# Mutating a minibinder against an MxaD family protein

The target, a bacterial MxaD family protein: MAKAYYSLVLDHPADRVWSVIRPFDHYAWAGVVAETVIEDGRRGDQVGSVRRVTYRGQTLRQKLLAHSDAGRSYTYAFCGEPPFPVQHYEATIRVSPVVEMNAAFVEWWATFDCAADDRGRMIDQFERSGFAVWLGALRRFMAEADDPTVTPRPDTA

The starting binder: EEFTKEEIEIARFALEDDVDTDPERRARIAKALDRAENGDHSFSEEVEKWMVRALLQFAGVGVPIQ

Modelled complex:
Amino acid sequence: MAKAYYSLVLDHPADRVWSVIRPFDHYAWAGVVAETVIEDGRRGDQVGSVRRVTYRGQTLRQKLLAHSDAGRSYTYAFCGEPPFPVQHYEATIRVSPVVEMNAAFVEWWATFDCAADDRGRMIDQFERSGFAVWLGALRRFMAEADDPTVTPRPDTA
Amino acid sequence: EEFTKEEIEIARFALEDDVDTDPERRARIAKALDRAENGDHSFSEEVEKWMVRALLQFAGVGVPIQ
């Protein structure tokens, strides 16, 4: 079993950051739009809900395994094979307050199995090309939301 | 359809960490991304399929941002 992990501090209150991350049924990837729906009319914060993400004719399905508003976290996995050469991929994002600064400590990690030769490469891909890029986009999004000179971008497809 | 600047940027990150693509194919993709960054958005079928897969992989890592 391998683990990929990334974290940073955002200069915004934890509940503000959590409100942006919490929805499981909205997708706006760093300025990239993909269609997202929650299957079977379920709520996006309900454990067992499946989000179906469609991008240029290709589809992912991910299941919400755990959700805690008190802990500001959720855990998700793929319904079938992940779109990368790993098995048992399970990811968690968590937001904790940095009380002294009224800021947010955001952690994102995944656990997975893969071939031994792939371990380092997959960890790097998830941390550097995945979590870091997503959290950088979140930082920009939060900064733009607070800047009165910036017109808010559309946040769904 | 043309890929956006953001999609091309994400694909560049993905190419740097791609574990599945042989060196010659990586070089062809890198050239295509260079051209796209300079305004030439023509992609071969091979590169387009790689782009869509890479961006789908990125989506699979990520979470929605409102």
């Amino acid at each position: 079993m391998a683990k990929a992990y990334y974290s940073l501090v955002l200069d915004h209150p934890a509940d503000r950051v959590w409100s942006v991350i919490r929805p499981f049924d909205h997708y706006a990837w760093a300025g990239v739009v993909a269609e997202t729906v929650i299957e079977d009319g379920r709520r996006g914060d309900q454990v067992g809900s499946v989000r179906r993400v469609t991008y240029r004719g290709q589809t992912l399905r991910q299941k919400l395994l755990a959700h805690s508003d008190a802990g500001r976290s959720y855990t998700y996995a793929f319904c079938g094979e992940p779109p990368f050469p790993v098995q048992h991929y399970e990811a968690t994002i968590r937001v904790s307050p940095v009380v002294e600064m009224n800021a947010a400590f955001v952690e994102w990690w995944a656990t997975f199995d893969c071939a031994a030769d792939d371990r380092g490469r997959m960890i790097d891909q998830f941390e550097r090309s995945g979590f870091a890029v997503w959290l950088g986009a979140l930082r920009r999004f939060m900064a733009e939301a607070d800047d009165p000179t910036v017109t808010p971008r559309p946040d769904t497809a | 359809e043309e890929f956006t600047k953001e999609e091309i940027e994400i694909a560049r990150f993905a190419l740097e960490d791609d574990v599945d693509t042989d060196p010659e194919r990586r070089a062809r993709i890198a050239k295509a991304l260079d051209r796209a960054e300079n305004g030439d958005h023509s992609f071969s079928e091979e590169v387009e399929k790689w782009m869509v897969r890479a961006l789908l992989q990125f989506a699979g890592v990520g979470v929605p941002i409102q």

All structures and outcomes here are computed predictions, and real binding may differ.

## Trial 1: F3R+F13E+L55M

The F3R+F13E+L55M variant is predicted to bind about as strongly as the starting design, which remains the running best. In binder helix 1, E13 trades packing against target V133 for a salt bridge with target R128. Loop residue R3, however, brings positive charge near target R56, which loses its salt bridge to binder E7. These effects may cancel. In helix 3, M55 keeps leucine's contact with target Y55.

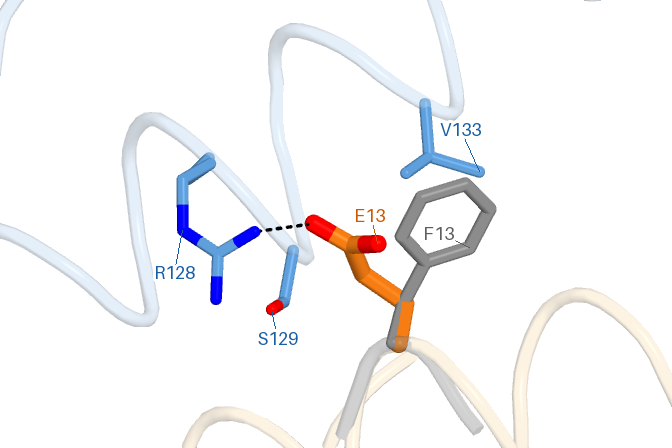
F13E near target R128, S129 and V133, with the old side chain gray, the new one orange and target residues blue. Each close-up shows one of several predicted models, with close polar atoms joined by dashes; the text counts only contacts that most of the models share.

## Trial 2: A59I

With A59I in place, the target is predicted to be engaged better than by the running best. The alanine, in helix 3, makes a backbone hydrogen bond to target Y27. Isoleucine instead rests against target V32, Y55 and L60, so the gain probably comes from covering a hydrophobic patch that a methyl group cannot reach. A59I is carried forward.

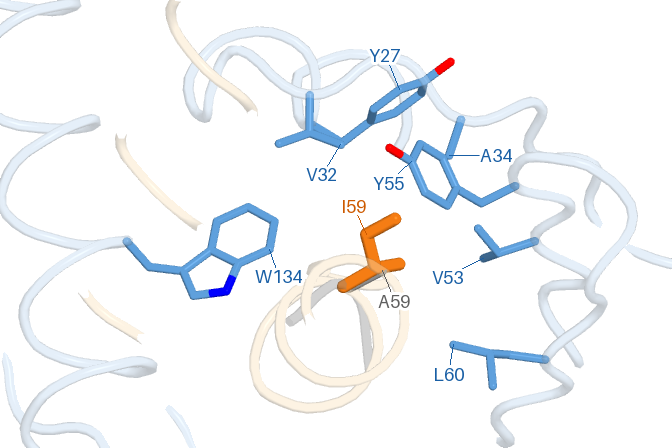
A59I with target Y27, V32, Y55 and L60.

## Trial 3: V63G+P64G+Q66N

V63G+P64G+Q66N strengthens predicted binding, and all three mutations are kept. The binder's C-terminal tail rearranges: position 63 gives up its packing on target W134, the backbone at 64 switches its hydrogen bond from target R51 to Q62, and residue 66 leaves the area around target R22 to pair backbones with target Y27. Flexible glycines may permit this route, though no mutation is tested alone.

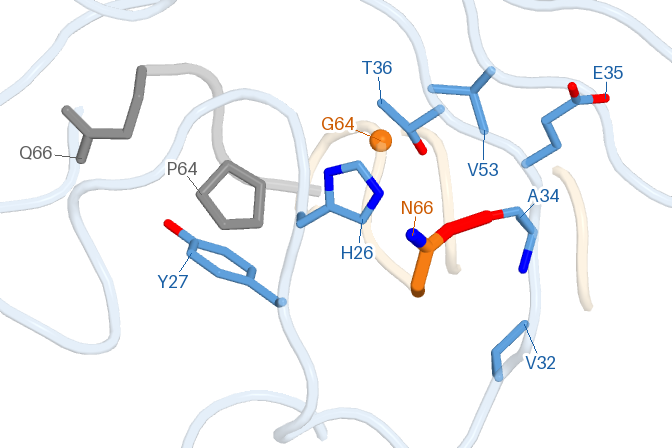
Q66N and P64G near target H26, Y27 and V32, with the old binder overlaid on the new pose.

## Trial 4: L56T+Q57Y+G63Q

With L56T+Q57Y+G63Q, binding is expected to fall far below the running best. In helix 3, T56 loses target L60 and P83, while Y57 forfeits glutamine's hydrogen bonds to target P83 and Q125 and finds no stable partner. Tail residue Q63 reaches target Y27, V32 and A34, and the binder shifts position. The lost helix anchors plausibly outweigh the new contacts.

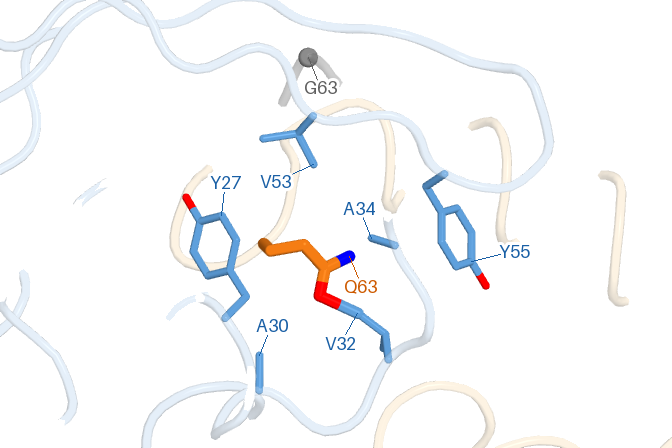
G63Q near target Y27, V32 and A34, with the old binder overlaid on the new pose.

## Trial 5: D17L+I65S

The D17L+I65S variant is modelled as binding about as strongly as the running best and is not kept. In helix 1, L17 still touches target R128 and S129 but cannot make aspartate's salt bridge or hydrogen bonds. In the tail, the small S65 contacts target A34 in place of Y27, A30 and W134. A new backbone hydrogen bond from binder G62 to target Y27 may help offset the losses.

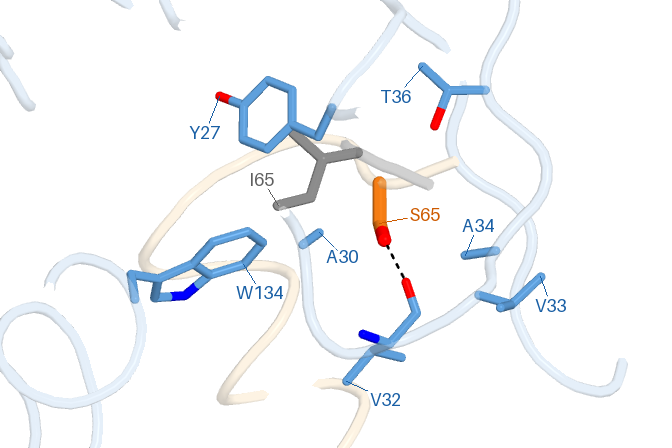
I65S with target Y27, A30, A34 and W134.

## Trial 6: E6F+F13L+G60N

With E6F+F13L+G60N in place, predicted engagement is worse than for the running best. In helix 1, F6 adds packing on target V32, V133 and A137, but L13 loses target V133 and the backbone hydrogen bond to target S129. In helix 3, N60 presses a polar amide against the target's nonpolar L60, F78, P83 and F84, which may cost more than the added contact repays.

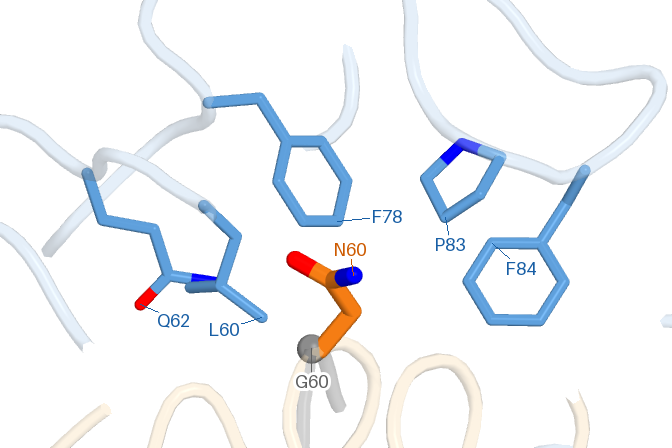
G60N among target L60, F78, P83 and F84.

## Trial 7: F58W+V61N

F58W+V61N greatly weakens predicted binding. Both positions lie in helix 3. W58 retains most of phenylalanine's contacts, including target V133 and W134. N61 hydrogen bonds to target Y89 but loses valine's packing against target F84, F126 and F131. A polar group in this aromatic pocket is the likelier cause, although tryptophan's bulk may contribute.

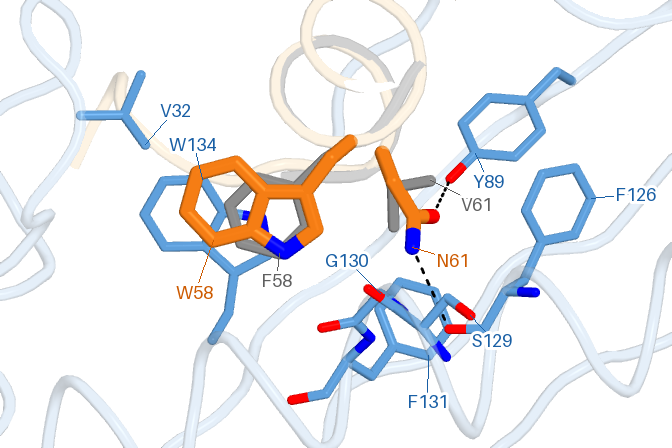
V61N and F58W with target Y89, F126, F131 and W134.

## Trial 8: I59Y+N66V

Once I59Y+N66V is introduced, binding is expected to decrease relative to the running best. In helix 3, Y59 reaches target A34 and W134 but leaves L60, and binder F58 loses target V32, suggesting that the ring fits the patch less well. At the tail's end, V66 exchanges a backbone hydrogen bond with target Y27 for packing on target Y27 and A30.

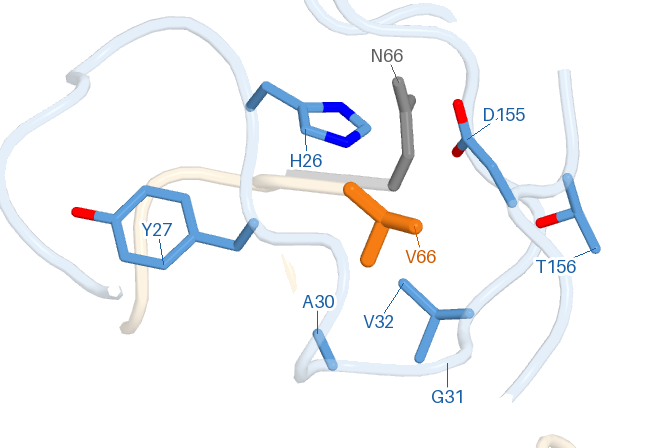
N66V near target H26, Y27 and A30.

## Trial 9: E2Y+V52I

The E2Y+V52I variant is predicted to bind about as strongly as the running best, which stays in place. Loop position 2 hydrogen bonds to target R56 through its backbone, which may explain why either side chain serves. In helix 3, I52 keeps target R56 and adds target Y55, while binder E1 loses its backbone bond to R56.

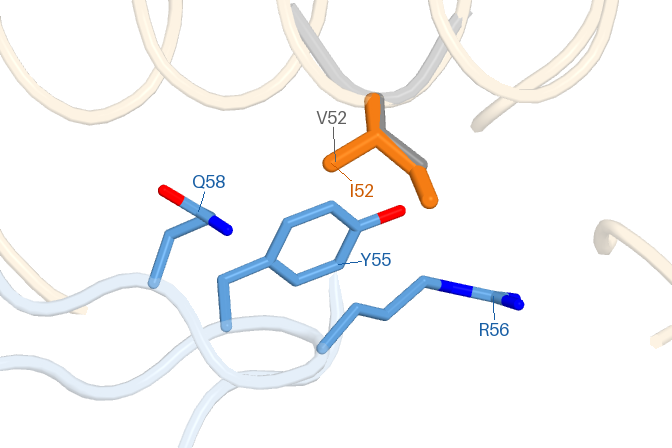
V52I beside target Y55, R56 and Q58.

## Trial 10: V19E+G60Y+G63E

With V19E+G60Y+G63E in place, modelled engagement is far worse than for the running best. Beforehand, loop residue V19 touches target R121, G60 in helix 3 bonds through its backbone to target Q62, and tail residue G63 only grazes the surface. The variant cannot be placed reliably, so its contacts are unknown. Large side chains may simply not fit where the glycines sit.

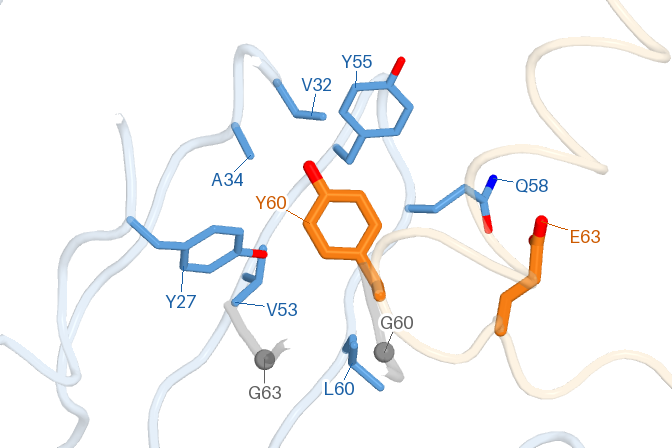
G60Y and G63E with target Y27, V53, Y55 and L60.

## Trial 11: D20N+F58H+I59R

D20N+F58H+I59R sharply weakens predicted binding and leaves the bound arrangement uncertain. The old contacts suggest why. Loop residue D20 forms a salt bridge with target R121, which neutral asparagine cannot do. In helix 3, F58 and I59 cover hydrophobic surface including target V32, L60 and W134, probably a poor home for polar histidine and charged arginine.

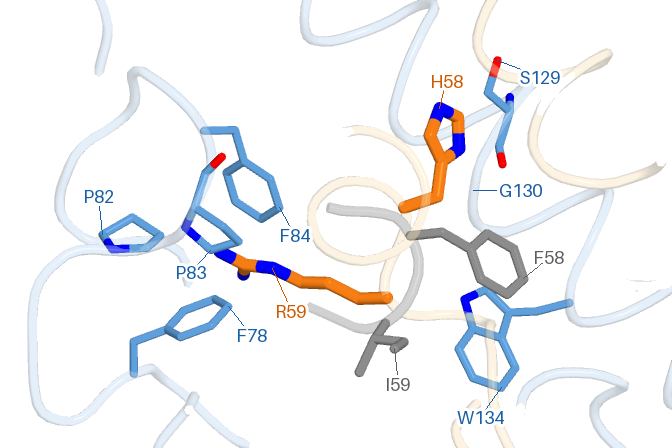
I59R and F58H near target F78, F84 and W134, with the variant overlaid on the earlier design's pose.

## Trial 12: F3I+E7D

For F3I+E7D, binding is expected to drop below the running best. Loop residue I3 still touches target R56. In helix 1, D7 keeps the hydrogen bond to target Y55 but loses both the packing on that ring and the salt bridge with target R56, which pairs with binder E48 instead. Aspartate has glutamate's charge but may lack the necessary reach.

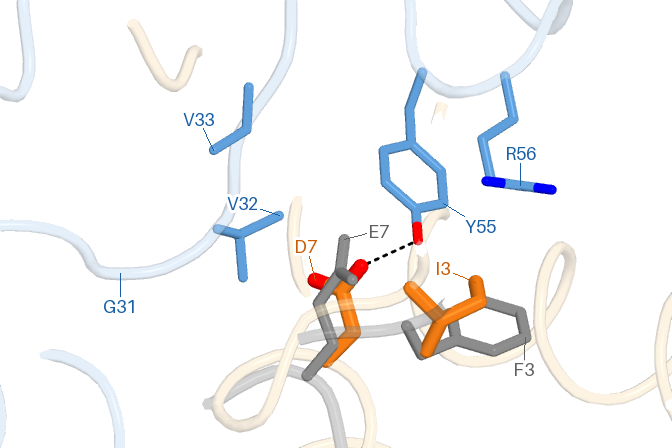
E7D and F3I beside target Y55 and R56.

## Trial 13: L56I+I65S

The L56I+I65S variant is predicted to bind more strongly than the running best and replaces it. In helix 3, I56 keeps target Q58 and L60 while releasing P83. Tail residue S65 trades hydrophobic packing for hydrogen bonds to target T36 and the backbones of target Y27 and A34. Binder G62 and N66 gain hydrogen bonds too. This network may explain the gain, but I65S brings no net improvement alongside D17L in trial 5, so the credit belongs to the pair.

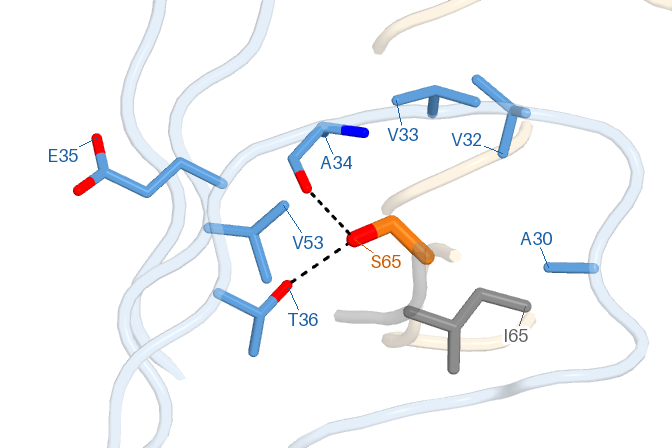
I65S with target V32, A34 and T36.

## Trial 14: I10V+D17L+V19E

With I10V+D17L+V19E in place, the target is predicted to be engaged far worse than by the running best. In helix 1, V10 settles against target V133 and W134, while L17 leaves target R128 and S129 for D124 and Q125. Loop residue E19 gains a salt bridge to target R121 as binder D20 loses its own. The pattern suggests that helix 1 slips.

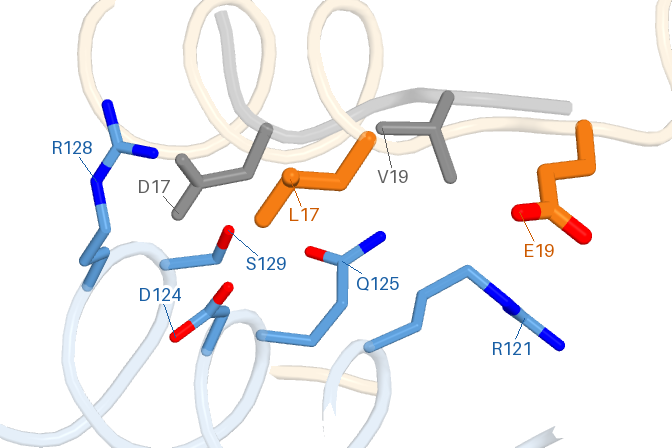
D17L and V19E with target R121, D124, Q125 and R128.

## Trial 15: I10V

I10V alone greatly weakens predicted binding, so it could account for the previous result. I10 only brushes the target, whereas V10 lies against target V133 and W134. Further along helix 1, binder F13 and D17 lose hydrogen bonds to target S129, and near its start binder K5 approaches the like-charged target R140. Isoleucine may act as a spacer that keeps the helix aligned.

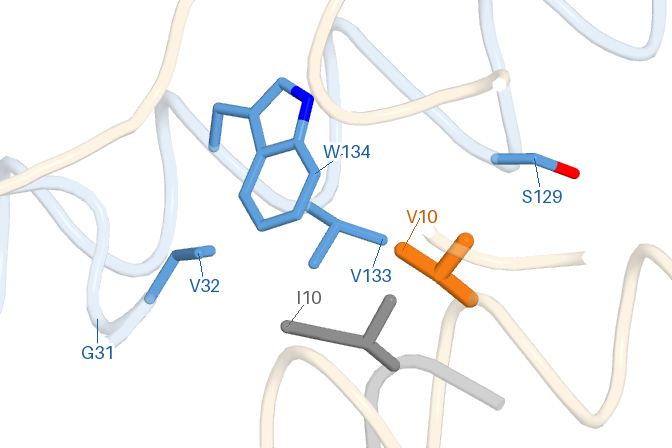
I10V near target V32, V133 and W134.

## Trial 16: E9A+S44D

Once E9A+S44D is introduced, binding is expected to decrease relative to the running best. A9, in helix 1, loses glutamate's faint contact with target R140, and loop position 44 has no lasting target contact before or after. Binder S65 loses hydrogen bonds to target Y27 and A34, but the contacts at the mutated sites do not explain why.

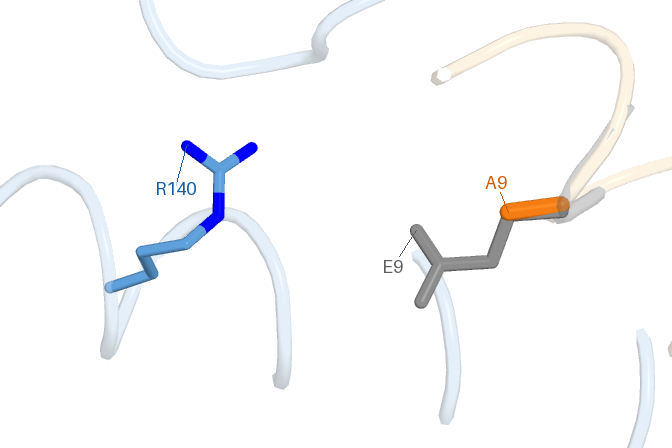
E9A near target R140.

## Trial 17: E2N+E9A+D17L

The E2N+E9A+D17L variant is modelled as binding less strongly than the running best. Loop residue N2 preserves the backbone bond to target R56, and A9 again loses touch with target R140. L17 lies against target R128 and S129 without aspartate's hydrogen bonds, and binder F13 also loses its bond to S129. Looser anchoring of helix 1 may contribute, though trial 5 includes D17L at no net cost.

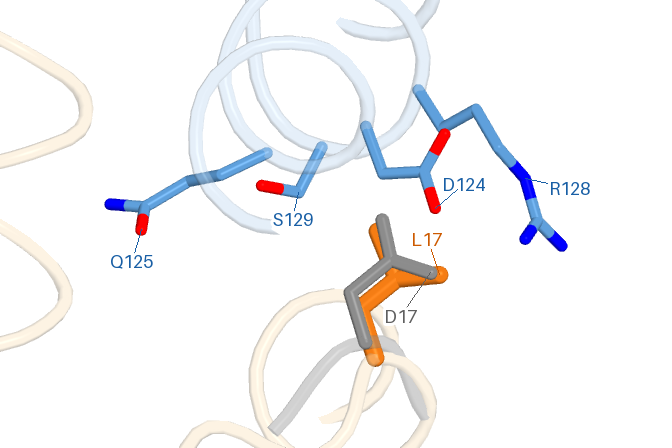
D17L with target Q125, R128 and S129.

## Trial 18: D17K+I59M+G63V

With D17K+I59M+G63V in place, predicted engagement is far worse than for the running best. In helix 1, K17 abandons target R128 and S129 for a salt bridge with target D124. In helix 3, M59 gains target A34 but loses V53 and L60. Tail residue V63 presses on target Y27, R51 and V53 while binder G62 and S65 lose hydrogen bonds, perhaps through crowding. Any of these changes could contribute.

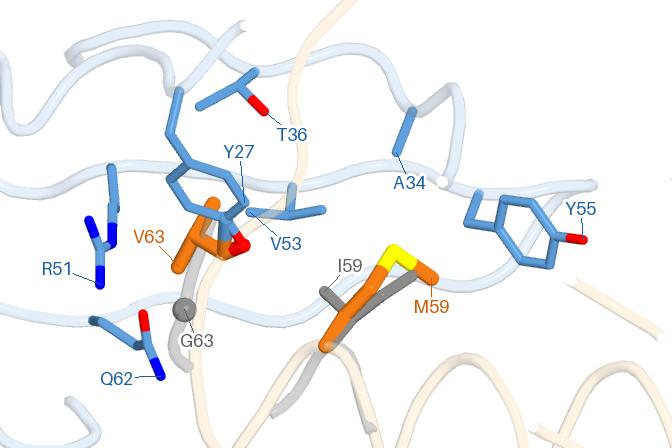
I59M and G63V with target Y27, R51, V53 and Y55.

## The overall best design

The best design carries L56I+A59I+V63G+P64G+I65S+Q66N, from trials 2, 3 and 13. It is predicted to bind far better than the starting binder, with a confidently modelled interface.

Its sequence: EEFTKEEIEIARFALEDDVDTDPERRARIAKALDRAENGDHSFSEEVEKWMVRALIQFIGVGGGSN

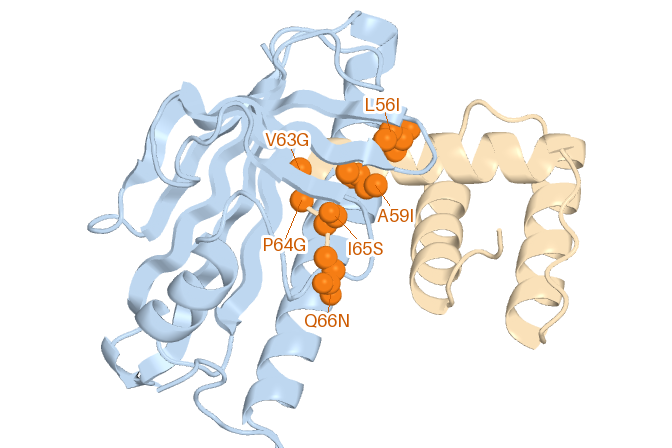
The final complex, with the target pale blue, the binder pale orange and side chains that differ from the start as orange spheres.

## What this target wants from a binder

The predictions favor a largely hydrophobic core on binder helix 3. F58 meets target V32, V133 and W134, V61 sits among target F84, F126 and F131, and I56 touches target Q58 and L60. Isoleucine at 59, covering target V32, V53, Y55 and L60, is the only gain traced to a single mutation. Binder Q57 adds hydrogen bonds to target P83 and Q125.

Beside this core, they favor glycine at 60 and a tail of small or polar residues. G62, G63, G64, S65 and N66 form a stretch that hydrogen bonds along target Y27, A34, T36 and R51, largely through its backbone.

Around helix 1, the favored design keeps a long acidic side chain at 7 for target Y55 and R56, isoleucine at 10, D17 for target S129 and D20 for target R121. Binder positions 2, 52 and 55 appear more tolerant.

The predictions argue against shortening I10, however slight its direct contact. On the less direct evidence of combined mutations, they also disfavor polar or charged residues at 58, 59 and 61, tyrosine at 57 or 59, methionine at 59, a shorter acid at 7, and larger side chains at 60 and 63.